# Antibody substitutions against a bacterial ABM domain-containing protein

The target was a bacterial ABM domain-containing protein: MANITVLVSYRSLPDQIDLAKRDLTSLIATVQAIEADCGGITLLQDANDPTRFTLFENWPSQAVFLGPHMQQPHIQAFIQKAGAFLAGPPDISFWHPASRP

The starting antibody Fv, numbered sequentially along its heavy (H:) and light (L:) chains, was: VH: QVQLVQSGAEVKKPGASVKVSCKASGYTSLWQGVNWVRQAPGQGLEWMGEILLLNGSTYYDEKFQGRVTMTRDTSISTAYMELSRLRSDDTAVYYCARPGQDDGHIAFYWGQGTTVTVSS VL: DIQMTQSPSFLSASVGDRVTITCRASQSIKSYLAWYQQKPEKAPKRLIYKASTLDSGVPSRFSGSGSGTEFTLTISSLQPEDFATYYCQQVLSNPRTFGQGTKLEIK

All structures and binding effects described here were computed by a prediction model, not measured in a laboratory.

## Step 1: H:P99→L

H:P99, in CDR-H3, had no assignable contacts because the starting design could not be placed reliably on the target. The predicted interaction benefited from H:P99→L, and this variant became the current lead. Leucine rested against target M70 and Q71 (target residues carry no prefix). Its longer hydrophobic side chain, or a backbone freed from proline's ring, may have helped the loop settle.

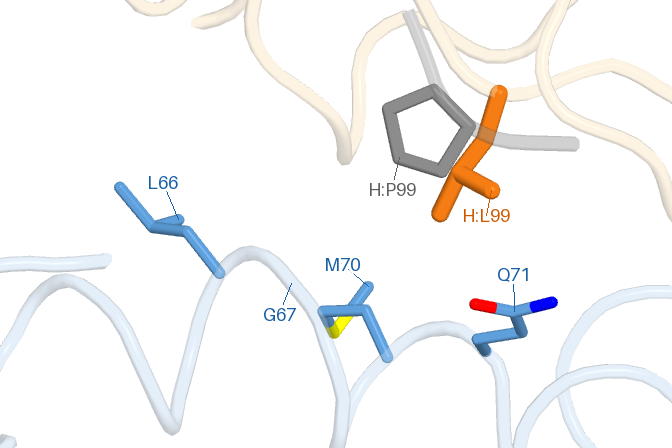
H:P99→L, with the old side chain gray, the new one orange, and target L66, G67, M70 and Q71 blue. Here and below, any dashes link polar atoms that lie close in one sampled model; the description keeps to bonds found in a majority of the models.

## Step 2: H:I106→F

H:I106, also in CDR-H3, lay against target Q76. Phenylalanine was predicted to leave the binder far less able to bind, and was dropped. No dependable pose emerged, perhaps because the ring was too bulky.

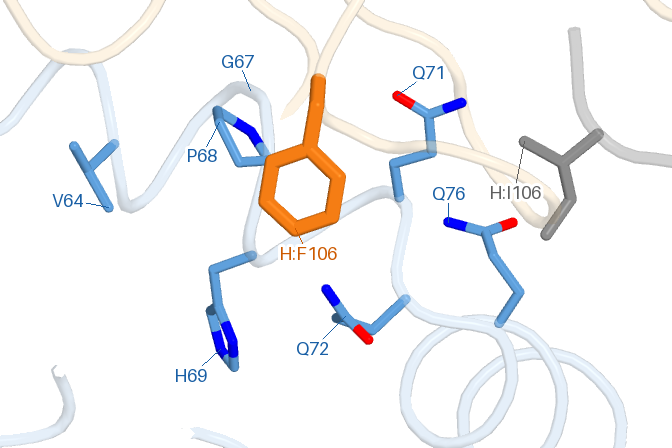
H:I106→F overlaid on the earlier pose, near target Q71, Q72 and Q76.

## Step 3: L:N94→L

L:N94, in CDR-L3, only grazed target Q62 and A63. With leucine in place, the modelled binder fell far short of the current lead, so asparagine stayed. The variant had no clear binding position, a loss those faint contacts did not explain.

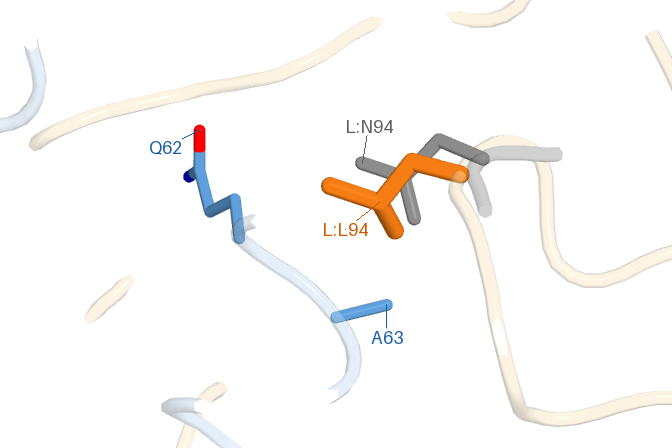
L:N94→L beside target Q62 and A63.

## Step 4: H:I106→F + L:K30→S

This step paired phenylalanine at H:I106, next to target Q76, with serine at L:K30, a CDR-L1 residue that brushed D37 and P60. Carrying both, the binder formed a much weaker predicted interaction than the current lead, and neither was kept. The pose was again uncertain. Phenylalanine alone had done as much, so serine's effect remained unknown.

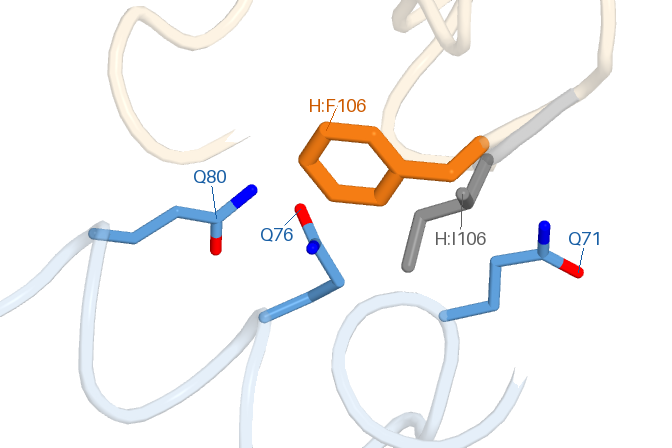
H:I106→F with target Q71, Q76 and Q80.

## Step 5: L:Y32→R

L:Y32, in CDR-L1, hydrogen-bonded to target D37 and nestled against D37, V64 and P68. The computed interaction suffered badly with arginine, and tyrosine stayed. No reliable complex formed. Although arginine can pair with aspartate, it probably could not replace an aromatic ring against valine and proline.

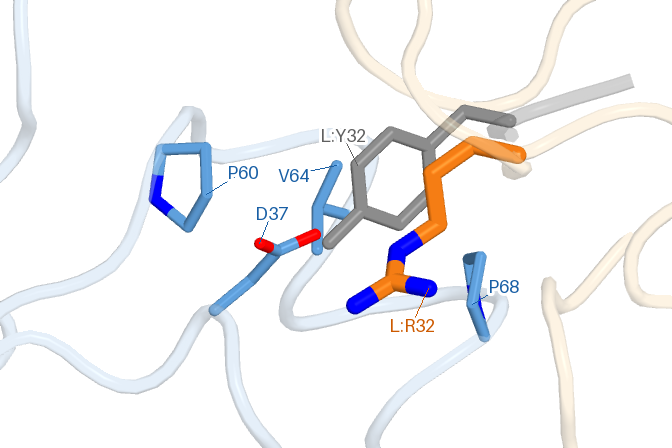
L:Y32→R overlaid on the earlier pose, with target D37, P60, V64 and P68.

## Step 6: L:V91→E

L:V91, in CDR-L3, sat against target P68. Glutamate was predicted to leave the binder far better able to bind, and joined the current lead. It only skimmed A63, V64 and P68, while H:L99 gained contact with Q76 and H:L54 lost contact with D91. These shifts did not readily account for so large a gain.

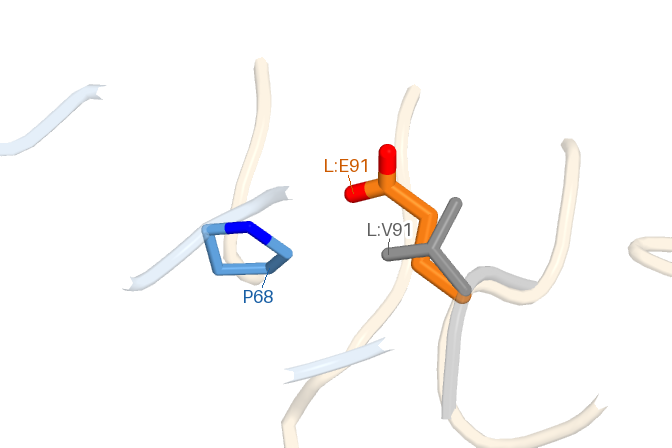
L:V91→E beside target P68.

## Step 7: H:Q101→Y + L:Y32→R

H:Q101, in CDR-H3, lightly touched target Q76 and Q80, while L:Y32 still engaged D37, V64 and P68. With both substitutions in place, the modelled binder greatly underperformed the current lead, and the pair was discarded. It could not be placed with confidence. Losing L:Y32 was probably enough, leaving H:Q101→Y impossible to judge.

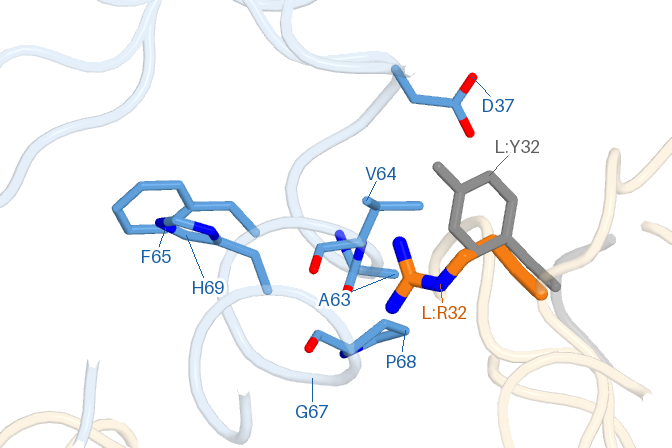
L:Y32→R overlaid on the earlier pose, near target D37, V64 and P68.

## Step 8: H:Y27→T + L:S93→K

H:Y27, in CDR-H1, grazed target I79 and Q80, and L:S93, in CDR-L3, grazed A63. Carrying both substitutions, the binder formed a weaker predicted interaction than the current lead, so neither went forward. Threonine made no lasting target contact, and lysine just reached M1 and A63. Either could have caused the decline.

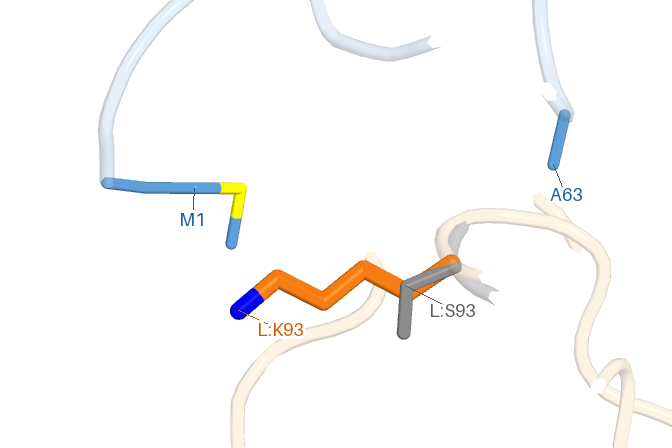
L:S93→K with target M1 and A63.

## Step 9: H:N55→F

H:N55, in CDR-H2, made slight contact with target I92. The predicted interaction suffered heavily with phenylalanine, and asparagine was retained. The ring pressed against P90, D91 and I92, but neighbouring H:L54 lost its hold on I92. The extra bulk may have disturbed the loop's fit along this strand.

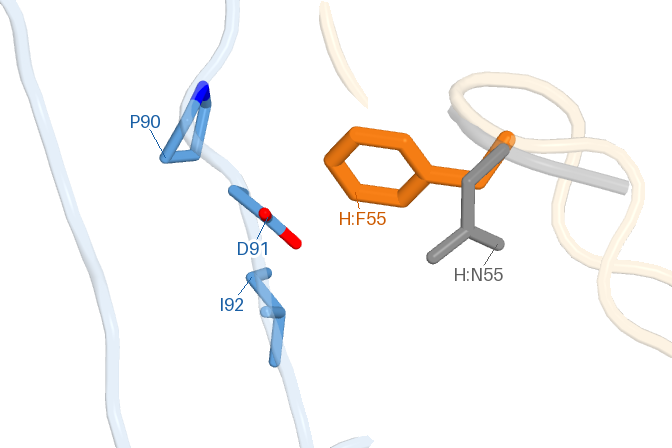
H:N55→F with target P90, D91 and I92.

## Step 10: L:Y32→E

Glutamate replaced the tyrosine spanning target D37, V64 and P68. This variant was computed to be far less able to bind, and was set aside. It had no settled pose. Repulsion from D37 may have contributed, but with both charges faring poorly here, the missing ring was the likelier shared cause.

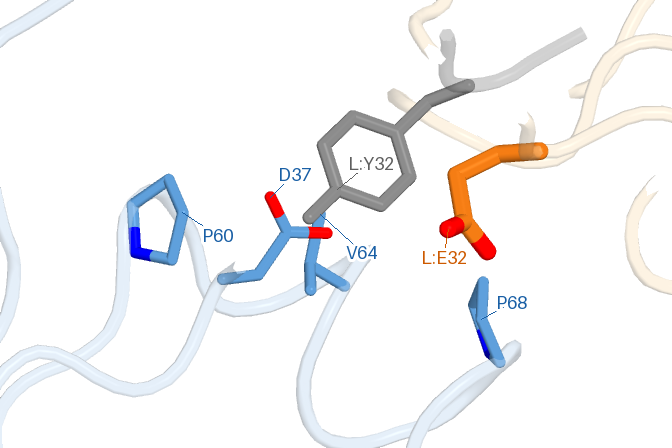
L:Y32→E with target D37, P60, V64 and P68.

## Step 11: L:Y49→V

L:Y49, a framework residue, brushed target Q71. With valine in place, the modelled binder roughly matched the current lead, which kept its tyrosine. Valine also brushed Q71, and H:I106 gained contact with P73. This peripheral position apparently did not need a ring.

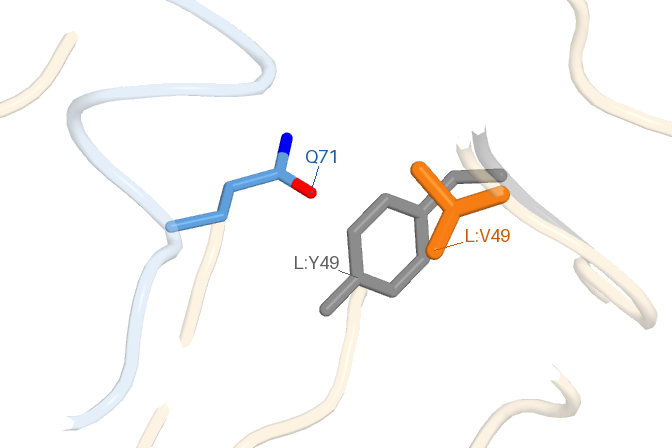
L:Y49→V beside target Q71.

## Step 12: H:Q32→Y + H:I106→S

H:Q32, in CDR-H1, scarcely reached target M70, while H:I106 leaned on Q76. Carrying both substitutions, the binder formed a stronger predicted interaction and became the current lead.

Tyrosine packed against M70 and I79 and hydrogen-bonded to Q76, while serine hydrogen-bonded to Q71. H:L54 regained contact with D91, H:N55 hydrogen-bonded to it, and H:Q101 took over from H:L99 against Q76. A ring tipped with a hydroxyl plausibly suited this partly hydrophobic, partly polar helical surface, but neither substitution was tried alone.

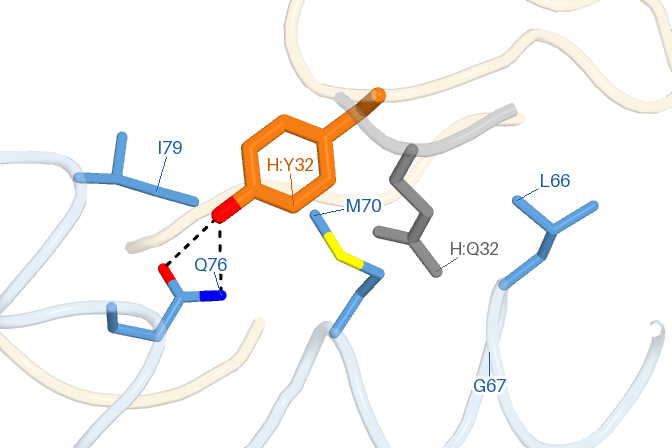
H:Q32→Y with target L66, G67, M70, Q76 and I79.

## Step 13: L:E91→S

By now L:E91 rested on target P68. The computed interaction suffered greatly with serine, so glutamate stayed. Serine only skimmed A63, V64 and P68. H:L99 gained packing against M70, but H:Y59 lost Q62 and F94. Since glutamate outperformed both valine and serine, its length or charge may have helped position the wider interface.

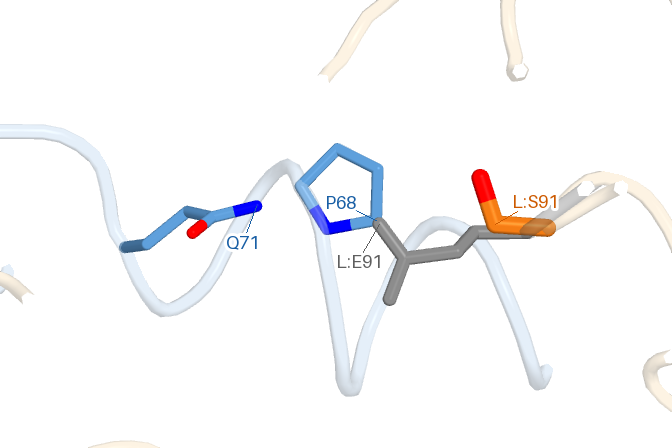
L:E91→S with target P68 and Q71.

## Step 14: H:L54→D

H:L54, in CDR-H2, lay across target P90, D91 and I92. Aspartate was predicted to leave the binder about as able to bind, and was not adopted. It touched P89 but brought its negative charge close to D91, while H:L99 gained packing against M70. Leucine's bulk seemed dispensable, and repulsion may have cancelled any benefit of a smaller polar residue.

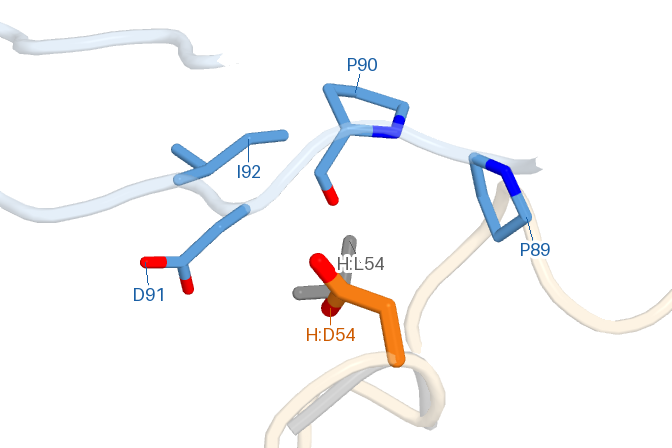
H:L54→D with target P89, P90, D91 and I92.

## Step 15: H:L54→S

The same leucine, still against target P90, D91 and I92, became serine. With H:L54→S in place, the binder was predicted to outbind the current lead, and replaced it. Serine met P89 and hydrogen-bonded to the P90 backbone, while H:W31 gained packing against target L86 and H:Y32 against Q76. A small, neutral hydrogen-bond donor probably fitted this target loop without aspartate's charge penalty.

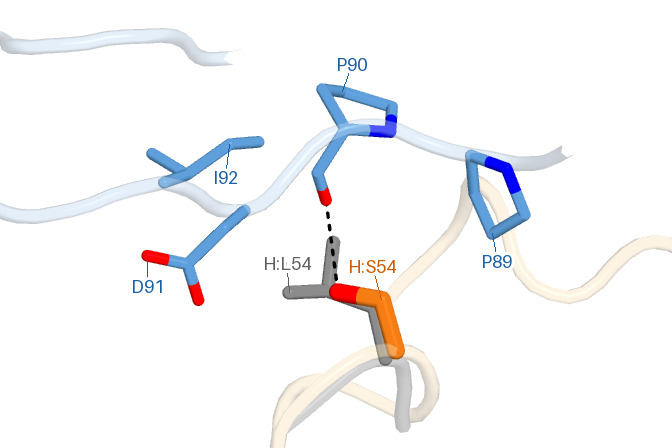
H:L54→S with target P89, P90, D91 and I92.

## Step 16: H:N55→D

H:N55 now hydrogen-bonded to target D91 and the I92 backbone. Carrying aspartate, the binder formed a weaker computed interaction than the current lead, so asparagine stayed. The new charge sat near D91, H:S54 lost its bond to P90, and H:Y32 lost its bond and packing with Q76. Exchanging a hydrogen-bond donor for a repelling carboxylate likely loosened both loops' hold.

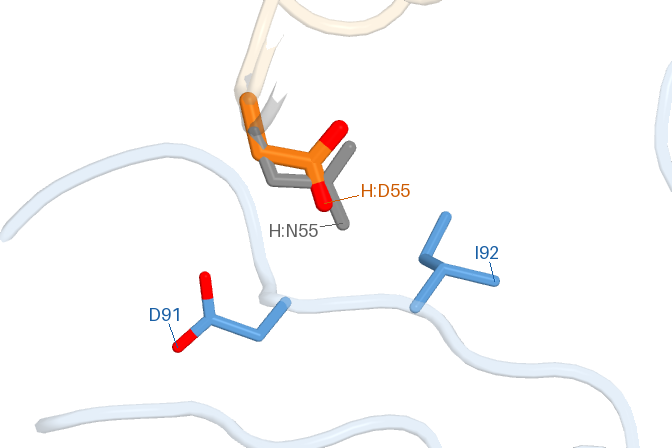
H:N55→D with target D91 and I92.

## The final design

The variant from step 15 ranked best overall, with predicted binding far better than the start's and a confidently modelled interface. It carried H:Q32→Y + H:L54→S + H:P99→L + H:I106→S + L:V91→E.

Its sequence was: VH: QVQLVQSGAEVKKPGASVKVSCKASGYTSLWYGVNWVRQAPGQGLEWMGEILLSNGSTYYDEKFQGRVTMTRDTSISTAYMELSRLRSDDTAVYYCARLGQDDGHSAFYWGQGTTVTVSS VL: DIQMTQSPSFLSASVGDRVTITCRASQSIKSYLAWYQQKPEKAPKRLIYKASTLDSGVPSRFSGSGSGTEFTLTISSLQPEDFATYYCQQELSNPRTFGQGTKLEIK

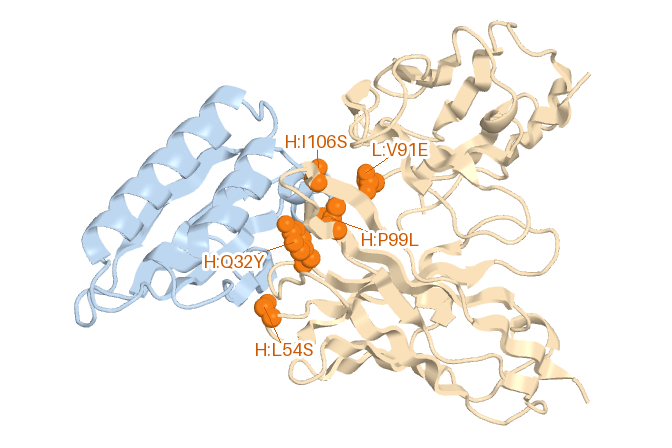
The whole final complex, with the target pale blue, the binder pale orange and side chains that differ from the start as orange spheres.

## What this target wants from a binder

Along the target's helices, the predictions favored hydrophobic packing edged with hydrogen bonds: leucine at H:99 against M70 and Q71, and tyrosine at H:32 against M70, Q76 and I79, introduced together with serine at H:106. H:Q101 added bonds to Q76 and Q80. Two aromatics that were never varied also carried the interface, H:W31 among target Y10, F78, I79 and their neighbours, and H:Y59 against target Q62, L66 and F94.

Near target P89 to I92, the predictions favored compact, neutral hydrogen-bonding side chains, serine at H:54 and asparagine at H:55. On the light chain they favored tyrosine at L:32 against D37, V64 and P68, and glutamate at L:91 beside P68, with L:K30 adding a salt bridge to D37.

They argued against phenylalanine at H:55 or H:106, aspartate at H:55 next to target D91, either charge at L:32, valine or serine at L:91, and leucine at L:94.